Refining a minibinder against an Arm DNA-binding domain

The target is an Arm DNA-binding domain-containing protein from Enterobacterales, and the sequence used may be one domain of it. Its site combines an exposed strand, a neighbouring helix and nearby loops.

Target: MTQYRQQNNKNDGITQRNTDVLTDKKLKSLKPEGKLYKLSDRDGLYVAVSKTGVISFRYDYRFNRCRDTITFGRYSDDGITLAEARNLLLEAKKLLNSGVSPASS

Starting minibinder: QPPSVTVRLLFVRSRAPPPGEPSNVPYYALARITTPDGTTYYKVLLETVTVTDDEADEVDERLFRRARRFRRRLRRRLRRQ

In silico complex, binder last:
Amino acid sequence: MTQYRQQNNKNDGITQRNTDVLTDKKLKSLKPEGKLYKLSDRDGLYVAVSKTGVISFRYDYRFNRCRDTITFGRYSDDGITLAEARNLLLEAKKLLNSGVSPASS
Amino acid sequence: QPPSVTVRLLFVRSRAPPPGEPSNVPYYALARITTPDGTTYYKVLLETVTVTDDEADEVDERLFRRARRFRRRLRRRLRRQ
Repeated sequence: MTQYRQQNNKNDGITQRNTDVLTDKKLKSLKPEGKLYKLSDRDGLYVAVSKTGVISFRYDYRFNRCRDTITFGRYSDDGITLAEARNLLLEAKKLLNSGVSPASS
Repeated sequence: QPPSVTVRLLFVRSRAPPPGEPSNVPYYALARITTPDGTTYYKVLLETVTVTDDEADEVDERLFRRARRFRRRLRRRLRRQ
């Protein structure tokens, strides 16, 4: 997901790109909004907030002209933390960059 | 005793090639299995659904519950040795 920030190609004063990482406080404040919406963290990690308020950590990537989505888990008492999601992203990027499939049949 | 096997699920779907058209989207659970000997990965097809790209975002929650059931069964199998 490339652009959740409003407006032009340039910084809009206080750029979200340089300081806009998610925090636990921010995640706990998120509320459902009529339809699924997404908020960026860093390095391409984002959260999706469902119509029912379920927050999931995701990463979109391109592979063979297709855009695939990895979901690392949910942000909840039974889910994963923001730190864990960031670590899983780094691991996933290493595997994808090496061309290694983590699963084999 | 502490468990000797940890299973973490990742959840992967392939996107429909053109946006806006329904296509068959396979959803996989990717089990990241960590033992004292190391980490391995195991991928299983959960379901293939016919959805548009927009609809695919909404299907994830239902399939996440199925992936959790798969993880529970896999942990039981691995711990029985």

All structures and binding outcomes here are predictions, untested by experiment. Each mutant changes the binder and is compared with the working design, the best so far.

Under R13F, Y41I, D57N and R68K, the interface is predicted to become much weaker. No reliable pose emerges. Binder Y41 had hydrogen-bonded to target E91, and binder D57 had formed salt bridges with target K38 and R58. Losing these may outweigh removing binder R13's charge from beside target R58.

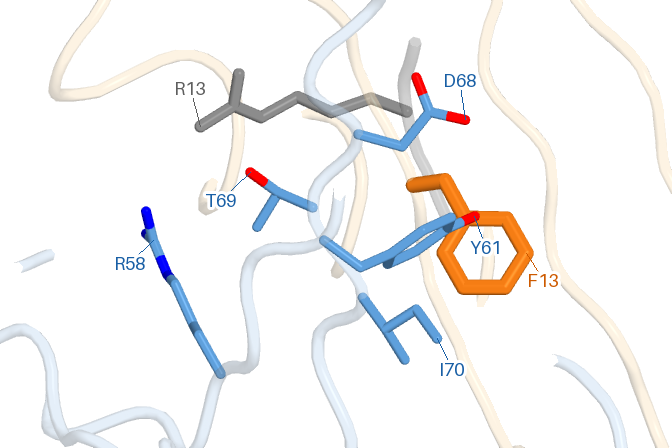
R13F is overlaid on the earlier pose near target R58 and T69, with the old side chain gray, the new one orange and target residues blue. Dashes in these pictures mark polar contacts in a single prediction; the text follows the consensus of the predictions, so the two can differ.

Once F11M and D60L are made, the binder is expected to grip far more loosely, and its placement becomes uncertain. F11, on the binder's first strand, had rested against target T71. D60, on its helix, had a salt bridge to target R58 that leucine cannot make.

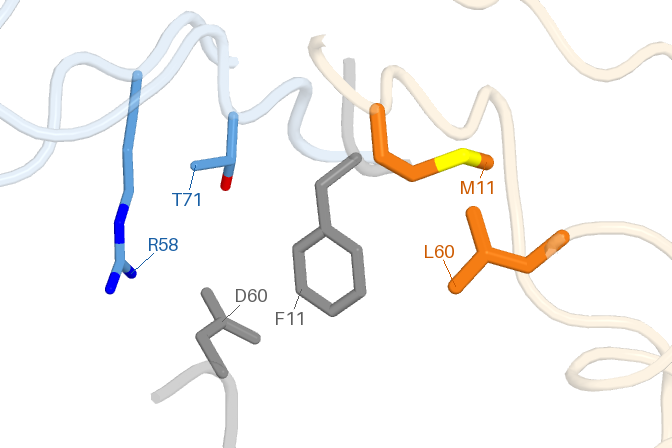
F11M and D60L are shown with target R58 and T71.

Relative to the working design, L10N, S14N, D57N and F64L seem to disfavor complex formation in the model. The pose is unresolved, but shrinking binder F64 and making L10 polar could weaken their packing along target F72 to R74.

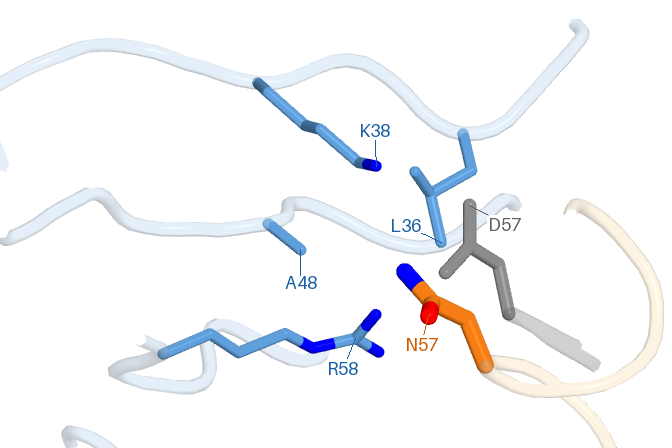
D57N is overlaid on the earlier pose near target L36, K38 and R58.

The complex bearing R8Q and L30M is predicted to be about as tight as before. Binder position 8 gives up its salt bridge to target E84, and position 30 leaves target P102. Neither contact appears essential, and the working design stays.

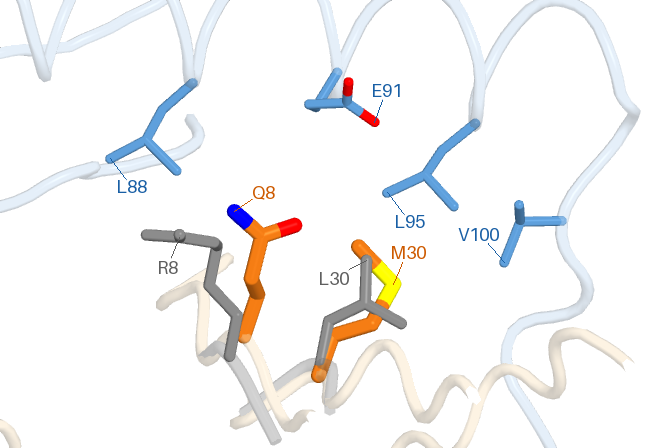
R8Q and L30M appear near target L88, E91 and L95, with the old binder overlaid on the new pose.

L10W, V12N, D57A and F64H raise a flag for a large predicted affinity loss. With no dependable pose, the cause is open. Binder V12 had lain against target I70, a greasy neighbour for asparagine, and alanine cannot keep binder D57's salt bridges.

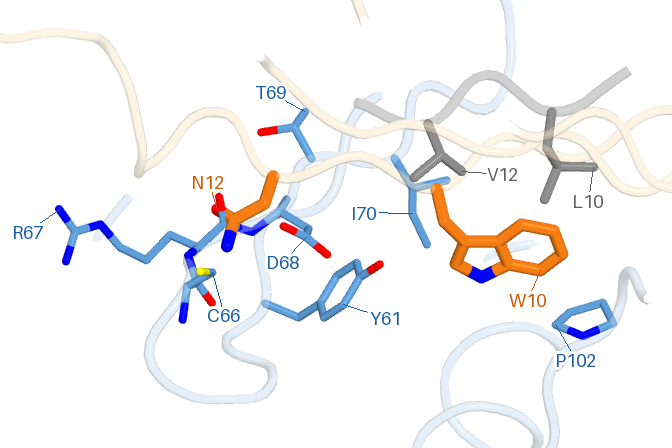
V12N and L10W are overlaid on the earlier pose near target R67 to I70.

Predicted binding strength for the V12P, R15E, Y42P and E58G mutant is much lower. It finds no convincing placement. R15E removes a like-charge pairing with target R67, but prolines tend to disrupt strands, and glycine forfeits binder E58's salt bridge to target K51.

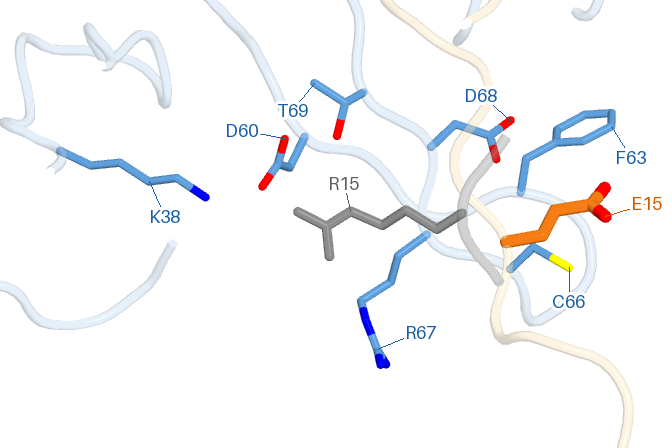
R15E is overlaid on the earlier pose near target C66, R67 and D68.

Under L9D and L10H, the modelled interface weakens. The pose is again uncertain. Binder L10 had packed against target F72 while L9 grazed it, so polar replacements may suit that aromatic surface poorly.

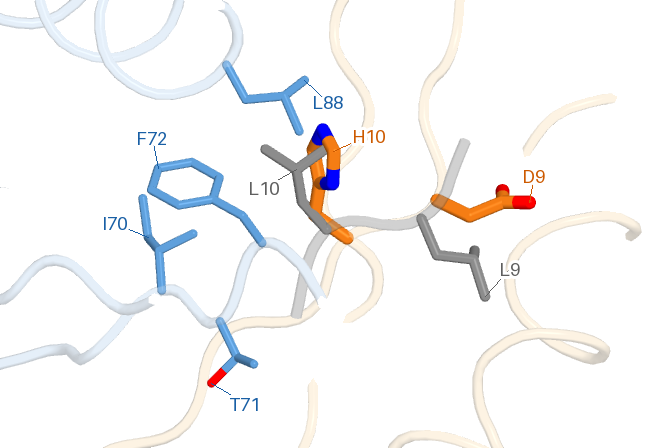
L10H and L9D are shown with target I70, T71, F72 and L88.

Once R8T, S14Y, E21A and L45R are made, the binder is expected to grip far more tightly. Binder S14 had only brushed target R67 and D68, whereas Y14 packs against target T69 and pairs with its backbone. Binder T8, A21 and R45 make no lasting contact.

The pose shifts, and the strands now pair one residue over: binder V12, Y14 and A16 bond to the backbone of target T71, T69 and R67. Binder F11 moves into a hydrophobic patch of target I70, F72 and A92. Tyrosine's liking for strands may encourage this arrangement, though no change is tested alone. All four carry forward into the new working design.

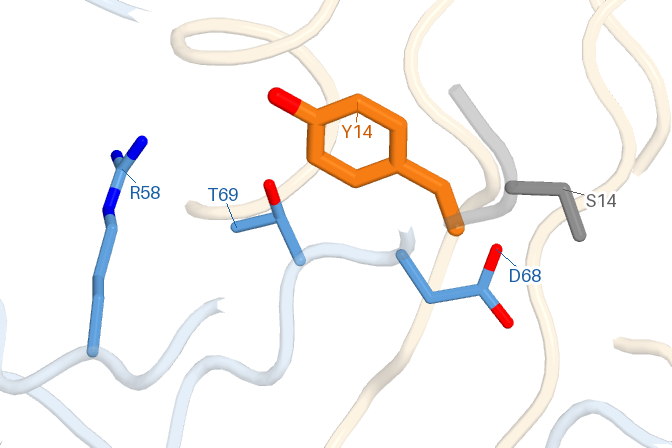
S14Y is shown with target R58, D68 and T69.

Relative to this design, F11L and V12G are predicted to strongly disfavor complex formation. No trustworthy pose remains. Leucine may fill binder F11's patch less well, and flexible glycine may loosen the backbone pairing with target T71.

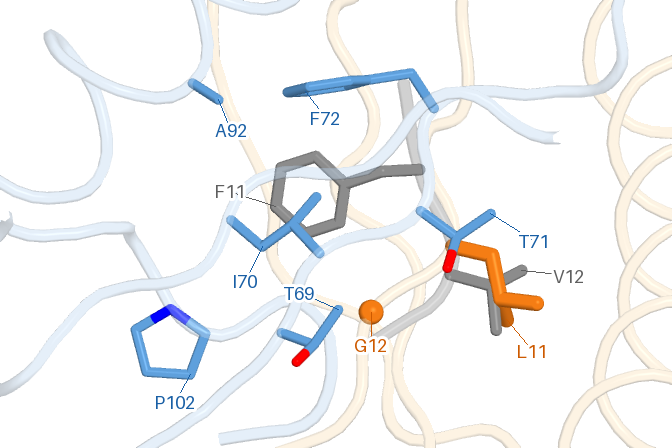
F11L and V12G are shown with target I70, T71, F72 and A92.

The modelled complex bearing F11M, Y14T, P22K and K43R is likely much looser. Binder M11 leaves the hydrophobic patch and takes over V12's backbone bond to target T71. Binder T14 trades target T69 for a hydrogen bond to D68. The strand seems to slip back toward its starting alignment, and binder R43's new packing on target A103 does not compensate.

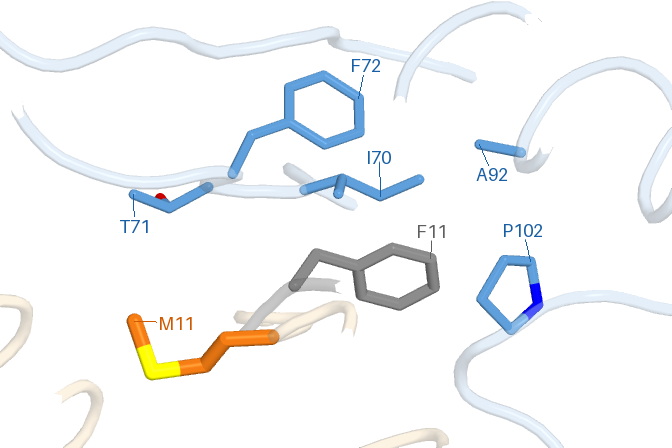
F11M is shown with target I70, T71, F72 and A92.

V12Q, R15K, A16Q and E58Y are flagged for a large loss of predicted affinity. Their pose is unsettled. Binder V12 and A16 had paired with the target strand, and R15 had a salt bridge to target D68. The new side chains could in principle allow these bonds, so the contacts leave the loss unexplained.

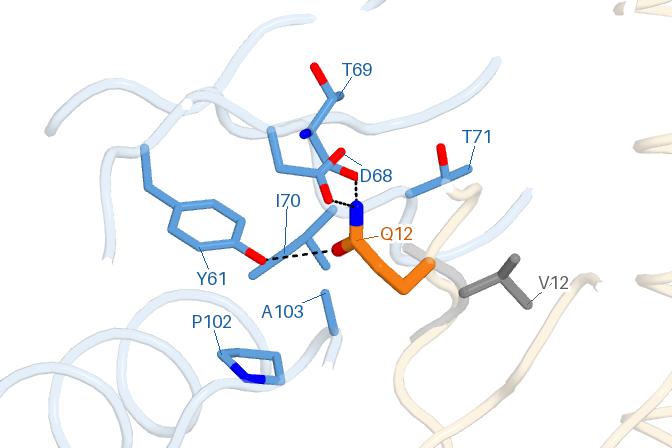
V12Q is shown near target T69, I70 and T71.

Computed binding strength for the D57L and E61Q mutant is far lower. Both acids on the binder's helix had formed salt bridges with target R58, and E61 had hydrogen-bonded to target S56. The pose shifts and neither replacement holds a contact, suggesting that this basic surface needs negative charge opposite it.

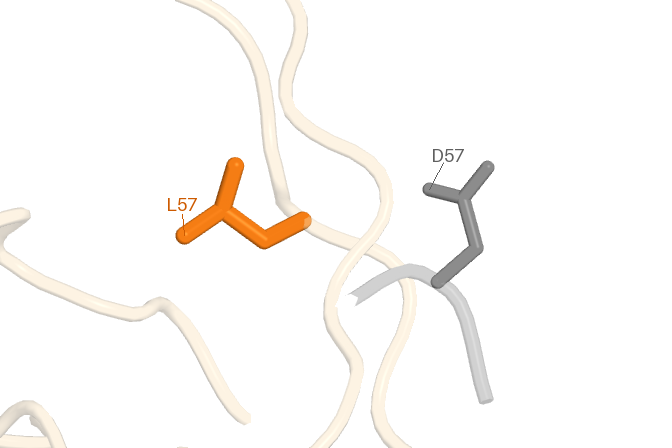
D57L is shown with the old binder overlaid on the new pose and no target residue close enough to draw.

Under L30Y and D54E, the interface is predicted to strengthen. Binder L30, on the second strand, had only skimmed target L95, while Y30 packs against target P102, as aromatic rings often do with proline. Binder Y41 gains a backbone bond to target A103, and binder Y42 packs there too. Binder position 54 has no stable contact before or after, so tyrosine is the likelier contributor, though it is not isolated. Both changes enter the working design.

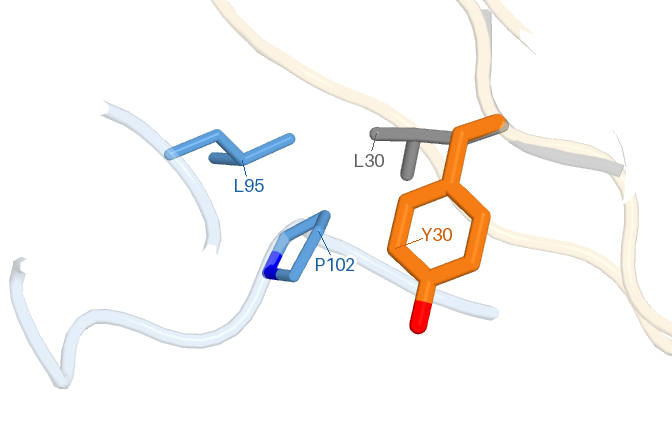
L30Y is shown with target L95 and P102.

Once L10F and R13E are made, the modelled grip is far looser. Binder F10 extends its packing from target E91 to L88, A92 and L95. However, binder R13's salt bridge to target D68 becomes a like-charge encounter, despite a new hydrogen bond to target Y61, and binder Y41 loses its bond to target A103. Repulsion plausibly outweighs the added packing.

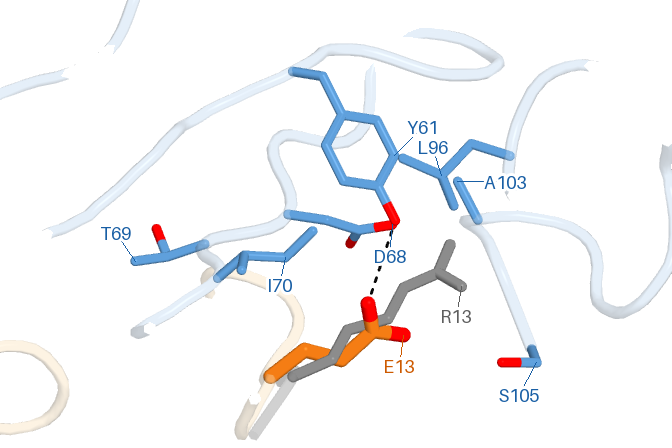
R13E is shown with target Y61, D68 and I70.

Relative to the working design, V12L and R32H seem to disfavor the modelled complex. Binder L12 keeps the backbone bond to target T71. Binder H32 offers target E91 only a hydrogen bond in place of arginine's salt bridge and packing, and binder Y41 loses its own bond to that glutamate. The damage therefore appears to centre on target E91.

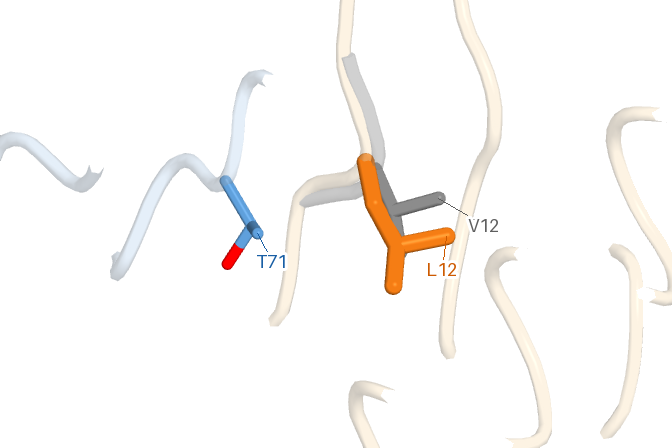
V12L is shown with target T71.

The complex bearing V5I, F11M, Y14T and K43S is predicted to be much looser. It has no dependable pose. The binder again loses the rings that packed against target F72 and T69, along with the lysine that lay against target P102.

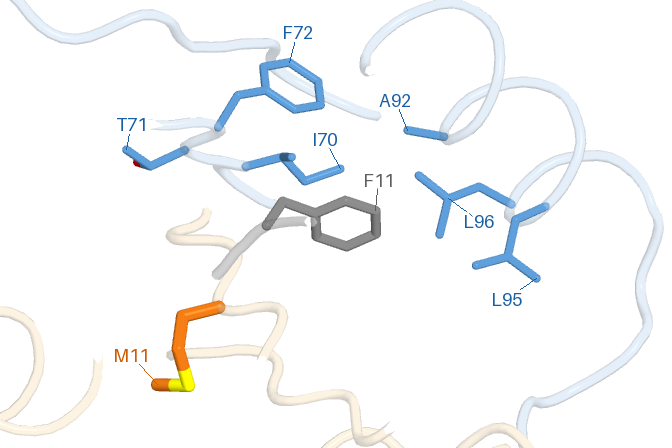
F11M is overlaid on the earlier pose near target I70, F72 and A92.

The flag on F11M and D60E is a large predicted affinity loss. The pose is uncertain. Binder D60 had hydrogen-bonded to target T71, and a longer acid may fit poorly there. Every mutant containing F11M fares badly, which suggests the ring matters, although it is never changed alone.

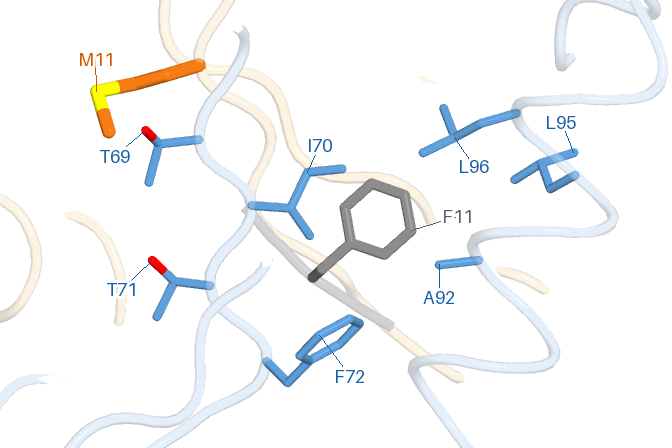
F11M is overlaid on the earlier pose near target I70, T71, F72 and A92.

The best design carries R8T, S14Y, E21A, L30Y, L45R and D54E. It has a confidently modelled interface and is predicted to bind far better than the start.

Final minibinder: QPPSVTVTLLFVRYRAPPPGAPSNVPYYAYARITTPDGTTYYKVRLETVTVTDEEADEVDERLFRRARRFRRRLRRRLRRQ

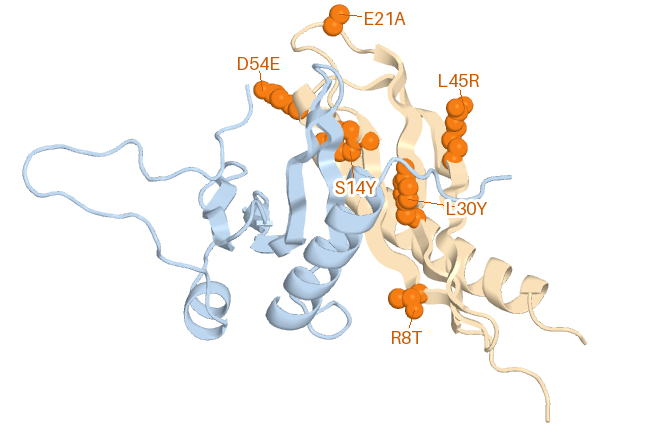
The final complex shows the target in pale blue, the binder in pale orange and side chains that differ from the start as orange spheres.

Against this target, the predictions favor a binder strand that pairs with target R67, T69 and T71 through binder A16, Y14 and V12. They favor aromatic side chains at binder F11 for the target's I70, F72 and A92 patch, Y14 against target T69, F64 along target T71 to G73, and Y30 and Y41 around target P102, with binder residues 41 to 43 holding target A103.

They also favor complementary charges: binder R13 and R15 for target D68, binder R32 for target E91, and binder D57 and E61 for target R58 and R74. Since the changes come in groups, these preferences are inferences. The predictions argue against proline or glycine in the pairing strand, replacing its aromatic rings, neutralizing the helix's acids, or placing an acid beside target D68.